# Shaping a minibinder against a Sel1 repeat protein

The target is a Sel1 repeat family protein from Acidithiobacillus sulfuriphilus, or possibly one domain of it. Its binding site is mostly helical and mixes nonpolar patches with polar and charged side chains.

Target sequence: MSLFFYDMLPTCRSGFATGGVAMDNEAMEGVMLSARTAARLAGRTCRTLQRWCEEGALPSVAVNGKGKRMIPVDALAPLLPLPLDDGLRTLLGRVEGGDGEAALALGLMLMEAGKGAPALAWFQAAAEGGNADAMHWLYQAYFQGLGTPRNRTLGIKWLAEAALRGHAIALRQIEQLRLGP

Starting binder, 72 residues: MSEQEEIIEEIEELLAELEELAEENPEAQSNAEFFSNYYENIKEVPDPGKHLKLFLSMLKPAVRQVKEEMEQ

Folding the sequences together gives this model.
Amino acid sequence: MSLFFYDMLPTCRSGFATGGVAMDNEAMEGVMLSARTAARLAGRTCRTLQRWCEEGALPSVAVNGKGKRMIPVDALAPLLPLPLDDGLRTLLGRVEGGDGEAALALGLMLMEAGKGAPALAWFQAAAEGGNADAMHWLYQAYFQGLGTPRNRTLGIKWLAEAALRGHAIALRQIEQLRLGP
Amino acid sequence: MSEQEEIIEEIEELLAELEELAEENPEAQSNAEFFSNYYENIKEVPDPGKHLKLFLSMLKPAVRQVKEEMEQ
């Protein structure tokens, strides 16, 4: 069993569809998320979200270029680990645009709300986008086995990547590895 | 009291708690050393504020995890 406080708990998803209308103008004017972002936010696989969109259980808008669907964030409200307000809507729009600082901020909000398993996923997304603070957070998580099985090698990899990006704490910690037991 | 001062107080309380747990649980000693050294490194950087928030986000679940392991 993971020792992290918030395992990736499956959330039963039923009754989330707002109806059969996938393309109303209000959905297109609001913040729209890809299936990938929506799945990560809801704690589901991308395949599951795509299936719900195809079946009409979840409103979505098909995007030119085929195969990509965008989901209004408000349609996801019952699935979200946080209350959806205007601040979160704006933040999620930045996350969809690939803003690693926004993904980091979301991870912190989730930690503050006691949602550790979803938070880990967002720190991972921020780190993959190049955010050094998130890389440093992942170092500690993997090194200590917090919310994930302990993997000290993967932790050191993230520490090194954070240090290469000039992360101040990571630079100090890497120097200390040479000097410590 | 400022947000940063509240965060620092909580950090120091949790670190003290972790060190007490480490006296009773040798497996917690490495955790206590790790977080103590990490906190010392935060104090050495010129703008610690966001680092303190990230540190607390990791320290709280770590202490909780140690306490749960000891209750087995």

Binder helix 2 lies along target Y139, Q140, F143 and Q144 and continues toward I169 and R172. Helix 3 faces target D133, W137 and L146. Every change is made in the binder, and residues numbered above 100 always belong to the target.

All structures and effects on binding here are computed predictions, not measurements. Each step starts from the working design, the best so far, and is compared with it.

## Step 1: N31D, Y38R and E68R

Given N31D, Y38R and E68R, predicted binding drops sharply. In helix 2, N31 originally hydrogen-bonds to target Q144, while Y38 lies against H136, Q140 and I169. E68, in helix 3, has no regular partner. With the charge altered at all three positions, the binder cannot be placed reliably, so no single change can be blamed. We keep the starting design.

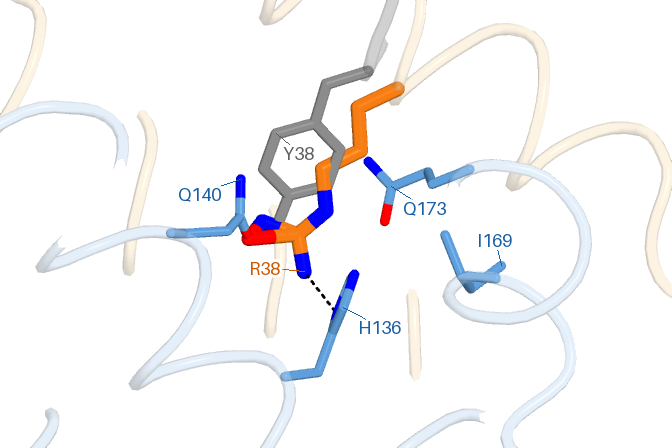
Y38R with target H136, Q140, I169 and Q173, showing the old side chain in gray, the new one in orange and target residues in blue. Throughout, dashed lines are the polar contacts of just the one model drawn; some don't hold up in repeat predictions, and the text doesn't count them.

## Step 2: H51F, K60N and R64Y

When you put H51F, K60N and R64Y into helix 3, predicted affinity falls steeply, and the binding arrangement becomes uncertain. Of the original residues, only H51 has a steady partner, target I169. That makes H51F a suspect, but it is not tested alone. The changes are discarded.

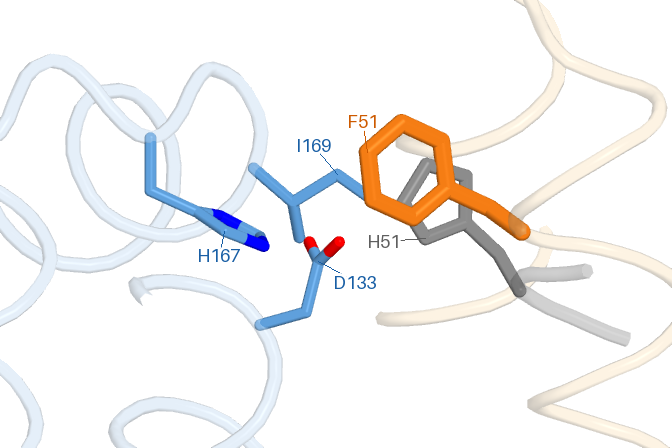
H51F beside target D133, H167 and I169.

## Step 3: K50A

Our model estimates that K50A diminishes binding. This helix 3 lysine forms a salt bridge with target D133, whereas the short, uncharged alanine makes no lasting contact. Losing the charge pair is the likely cost, and K50 stays.

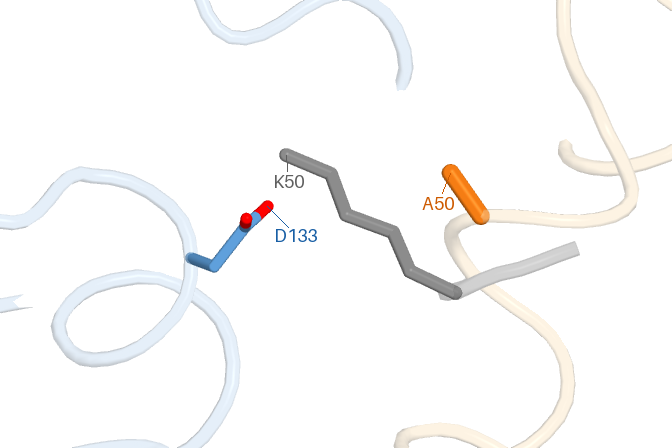
K50A with target D133.

## Step 4: N31I

The binding outlook for N31I is likely negative, by a wide margin. Isoleucine's branched hydrocarbon cannot replace the asparagine's hydrogen bond to target Q144, and no dependable complex emerges. Either the lost polarity or the new shape could be responsible. We keep N31.

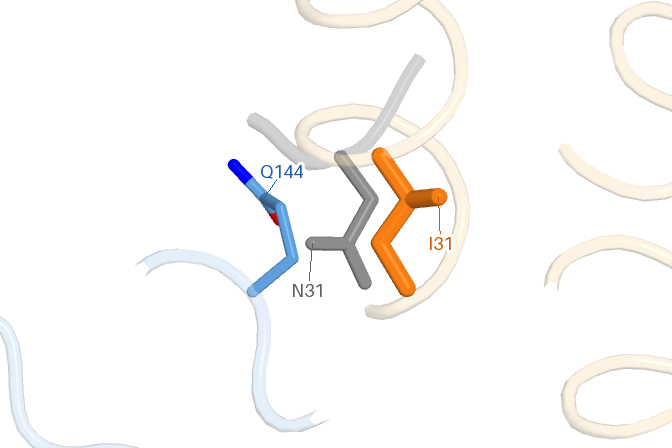
N31I next to target Q144.

## Step 5: Y38M

Given Y38M, predicted binding rises. Methionine keeps the tyrosine's contacts with target H136 and Q140, gives up I169 and the hydrogen bond to Q140, and reaches Y139 and Q173. Nearby, binder N41 stops resting against R172. A flexible, nonpolar chain may fit this spot better than a rigid ring. Y38M enters the working design.

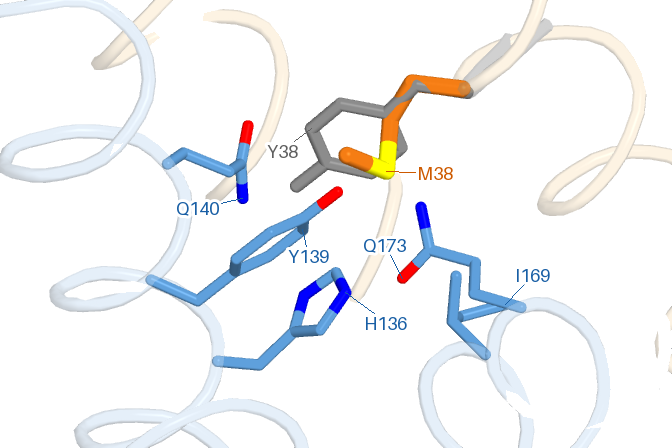
Y38M among target H136, Y139, Q140, I169 and Q173.

## Step 6: N41D

When you put N41D into helix 2, predicted affinity roughly holds. Asparagine hydrogen-bonds to target R172 and Q176, while the similarly sized aspartate bonds to Q173 instead. One polar arrangement seems to substitute for the other, and the working design keeps N41.

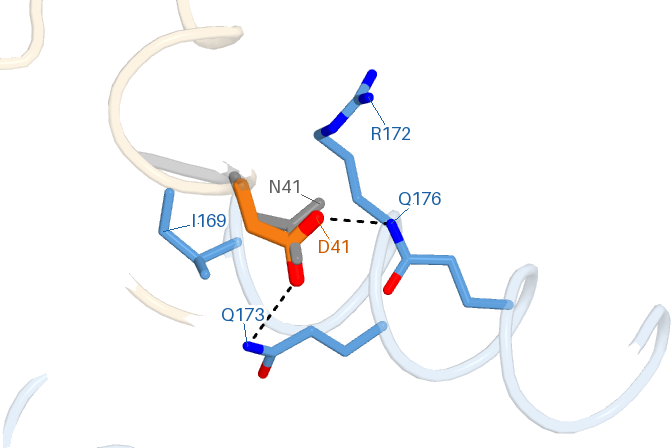
N41D near target I169, R172, Q173 and Q176.

## Step 7: K53L, M58S and K60R

Our model estimates that K53L, M58S and K60R together boost binding. In helix 3, M58 lies against target W137, Q140, A141 and L146. The smaller serine keeps W137 and adds a hydrogen bond to Q140. L53 loses the lysine's glancing contact with L108, and R60 just reaches E112, where K60 had no steady partner.

Elsewhere, binder S30 gains a hydrogen bond to R152, N41 settles back against R172, and P61 meets L146. The N31 bond to Q144 disappears, as do the contacts of F35 with L146 and M38 with Q173. A smaller residue at 58 may let the helices reseat, though the credit cannot be divided. All three changes join Y38M in the working design.

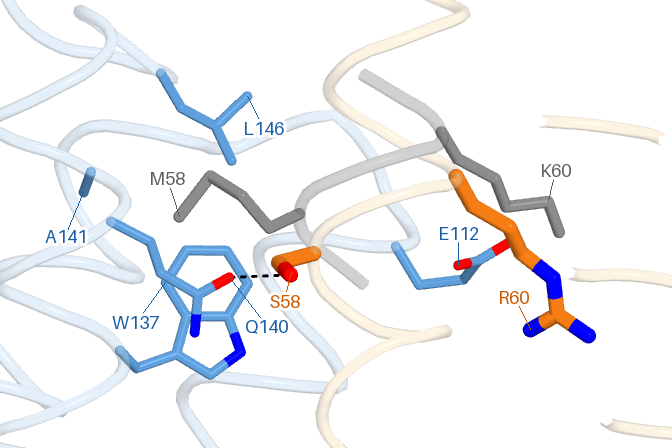
M58S and K60R with target E112, W137, Q140, A141 and L146.

## Step 8: V45Y

For V45Y, the predicted binding outlook is strongly negative. From the loop between helices 2 and 3, both valine and tyrosine touch target A168 and I169. Farther off, binder L54 gains L108, but E27 loses its salt bridge to R150, K50 its close fit with D133, and A62 its contact with L146. The bulky ring may shift the whole binder. V45 stays.

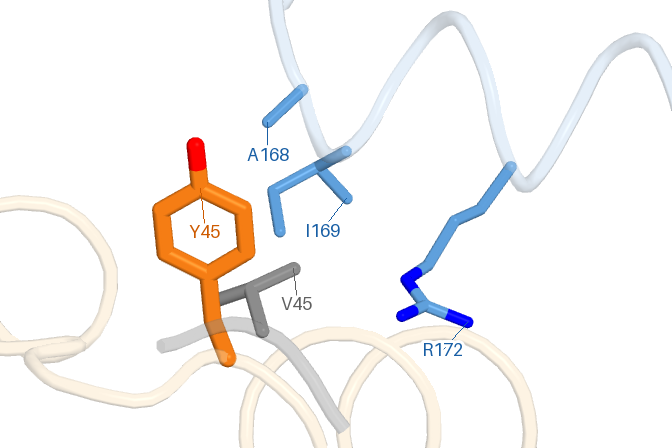
V45Y beside target A168, I169 and R172.

## Step 9: I42K, P61A and R64I

With I42K, P61A and R64I, modelled binding drops a long way. K42 still touches target I169, but brings a charge to a nonpolar neighbor. In helix 3, A61 keeps the proline's contact with M111 and loses L146, while I64 gives up light contacts with M111, E112 and G114. Binder S30 and N41 also lose hydrogen bonds to R152 and R172, respectively. New contacts, including a salt bridge from K50 to E101, apparently do not compensate. We discard the set.

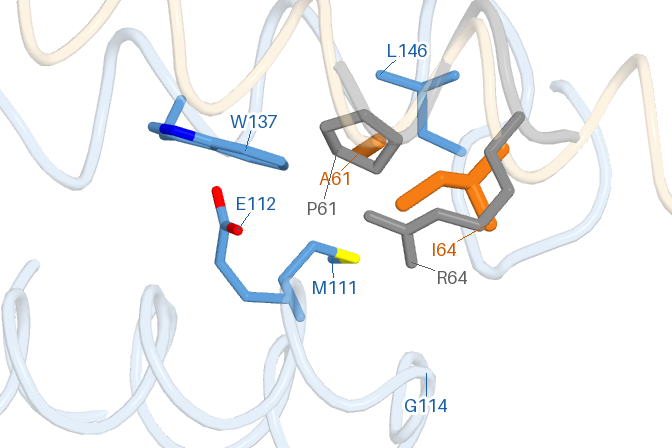
P61A and R64I with target M111, E112, G114, W137 and L146.

## Step 10: N41I, V45M and S57I

When you introduce N41I, V45M and S57I, expected affinity falls. I41 trades hydrogen bonds to target R172 and Q176 for nonpolar contact with I169 and R172. M45 only grazes A168 and I169, where valine sits snugly. I57 meets L108 but lacks the serine's hydrogen bond to W137. Any of these could contribute, and none is kept.

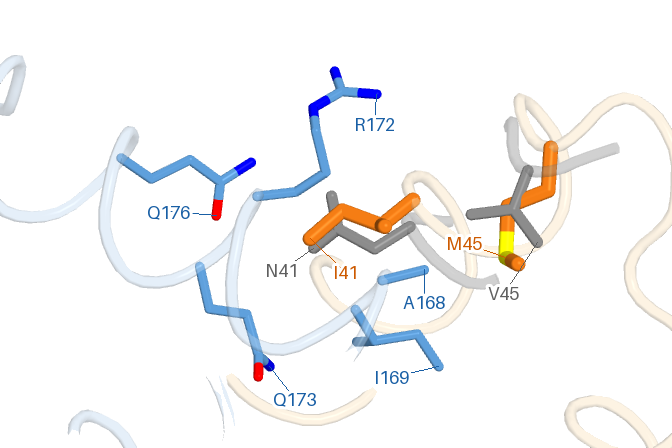
N41I and V45M near target A168, I169, R172, Q173 and Q176.

## Step 11: S57I

Our model estimates that S57I alone weakens binding. Isoleucine touches a broad patch of the target, made of F5, L108, M111, E112 and W137, but cannot hydrogen-bond to W137 as serine does. A small, well-placed hydroxyl appears to be worth more here than extra contact surface. S57 stays.

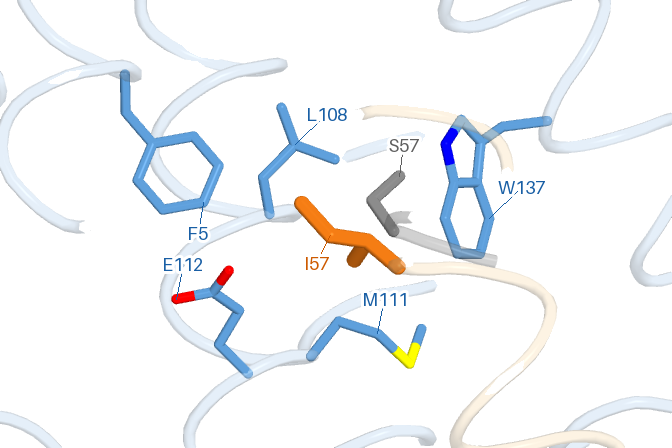
S57I among target F5, L108, M111, E112 and W137.

## Step 12: N41I, E44A and Q65K

The binding outlook for N41I, E44A and Q65K is likely neutral. I41 replaces hydrogen bonds with close contact along target I169, R172, Q173 and Q176. A44 only brushes R172, on which the glutamate leans. In helix 3, K65 rests against G145, giving up the glutamine's contact with L146 and its bonds to the G145 and G147 backbone. These losses may be cheap, or offset by the new packing. The working design is unchanged.

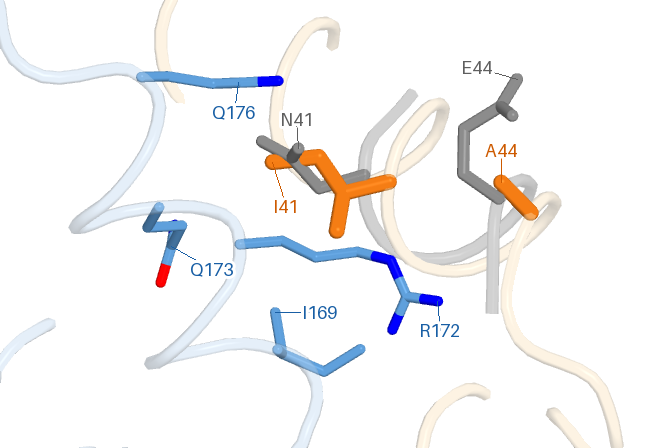
N41I and E44A with target I169, R172, Q173 and Q176.

## Step 13: E44Y, S58E and A62Y

Given E44Y, S58E and A62Y, predicted binding drops severely. Beforehand, E44 touches target R172, S58 sits by W137 and Q140, and A62 meets L146. Afterward, the binder's position is too uncertain to read contacts from. Crowding by the larger side chains, or a buried charge at 58, is plausible but unproven. None is carried forward.

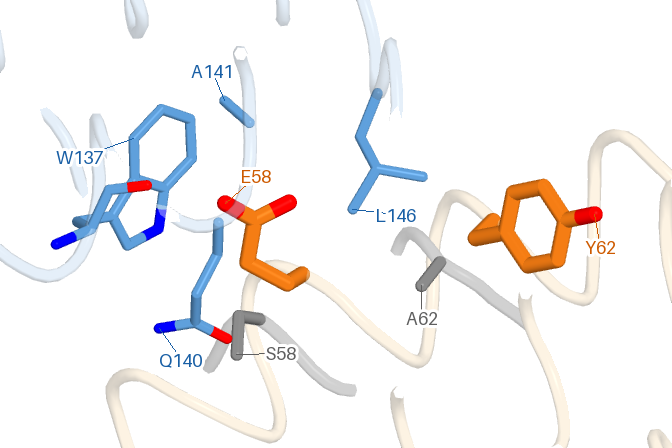
S58E and A62Y beside target W137, Q140, A141 and L146.

## Step 14: F34M

When you put F34M into helix 2, computed affinity falls. Methionine reaches the same target residues as phenylalanine: Y139, Q140, F143 and Q144. Its partners therefore do not explain the result, although a flat ring may fit this partly aromatic patch more closely. We keep F34.

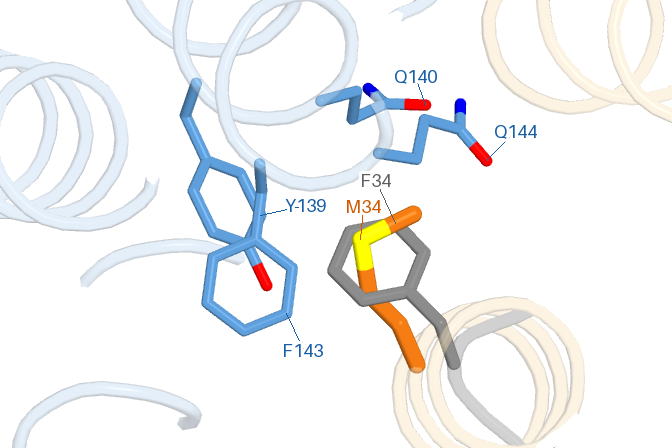
F34M with target Y139, Q140, F143 and Q144.

## Step 15: N41Y, I42Q and A62M

Our model estimates that N41Y, I42Q and A62M leave binding about the same. Y41 spreads over target I169, R172, Q173 and Q176, retaining a hydrogen bond to Q176. Q42 has a fainter contact with I169 than isoleucine does, and M62 touches L146 just as alanine does. Gains and losses may cancel, and the set is not adopted.

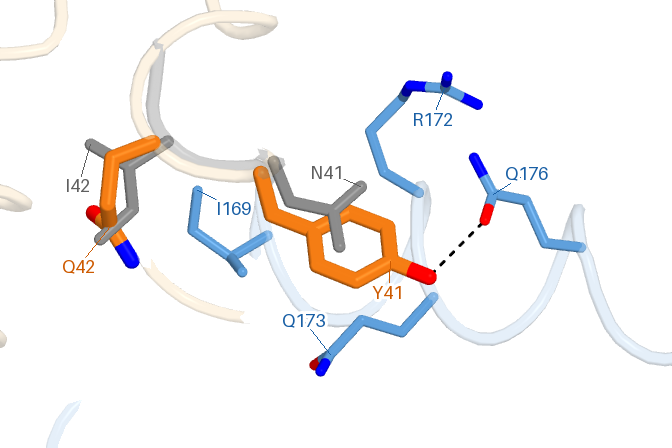
N41Y and I42Q near target I169, R172, Q173 and Q176.

## Step 16: F34L, L54I and S58P

For F34L, L54I and S58P, the predicted binding outlook is very poor. L34 keeps target F143 and Q144 but loses Y139 and Q140. I54 touches D133, like the leucine before it. P58 stays against W137 without the serine's bond to Q140, and proline may also distort helix 3. These effects cannot be separated, and we drop all three changes.

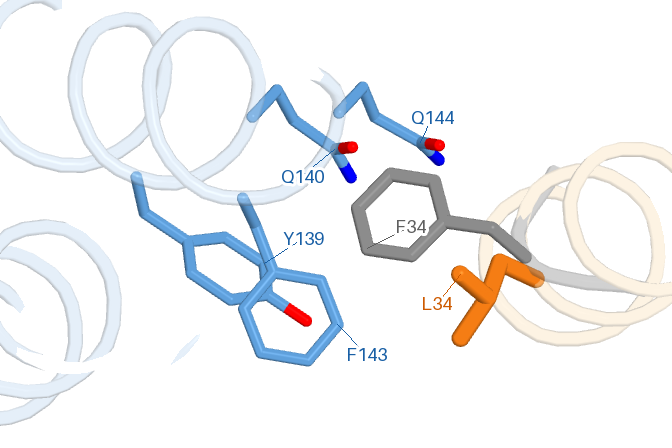
F34L beside target Y139, Q140, F143 and Q144.

## Step 17: A62L

Given A62L, predicted binding stays about level. Leucine, like alanine, rests on target L146. Binder N31 regains its bond to Q144, while E27 loses its salt bridge to R150, among other shifts. As with methionine, there seems to be room at 62 but little reward for filling it. A62 stays.

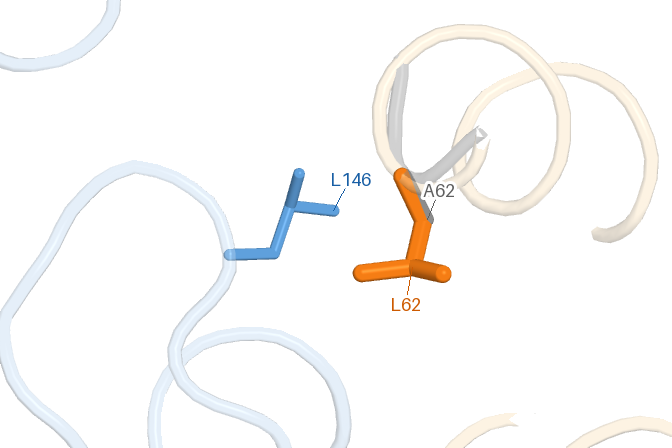
A62L with target L146.

## The resulting design

The best design overall comes from step 7 and carries Y38M, K53L, M58S and K60R. It is predicted to bind far better than the start, with a confidently modelled interface.

Final sequence: MSEQEEIIEEIEELLAELEELAEENPEAQSNAEFFSNMYENIKEVPDPGKHLLLFLSSLRPAVRQVKEEMEQ

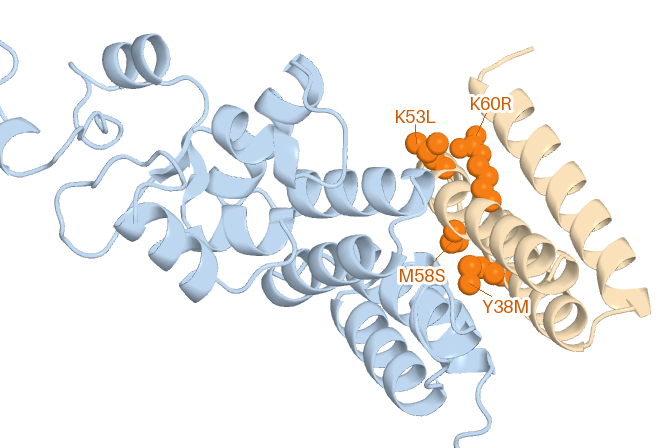
The whole final complex, with the target in pale blue, the binder in pale orange and side chains that differ from the start as orange spheres.

## What this target wants from a binder

Along helix 2, the predictions favor an aromatic ring at 34 against target Y139 and F143, and a flexible methionine at 38 against H136 and Q140. Near target A168 and I169, they favor compact valine at 45, with I42 and H51 alongside.

Along helix 3, they favor a positive charge at 50 opposite target D133 and a small hydrogen-bonding residue at 57 for W137. Serine at 58, bonded to Q140, also appears suitable, although it is only introduced together with other changes. Binder P61, A62 and Q65 cover the target loop around L146.

Position 41 accepts varied side chains in designs of similar predicted strength, and 62 accepts leucine or methionine. The predictions argue against isoleucine at 31 or 57, methionine at 34, tyrosine at 45 and alanine at 50. On weaker evidence from combined changes, they also suggest avoiding charge at 38, 42 or 58, and proline at 58.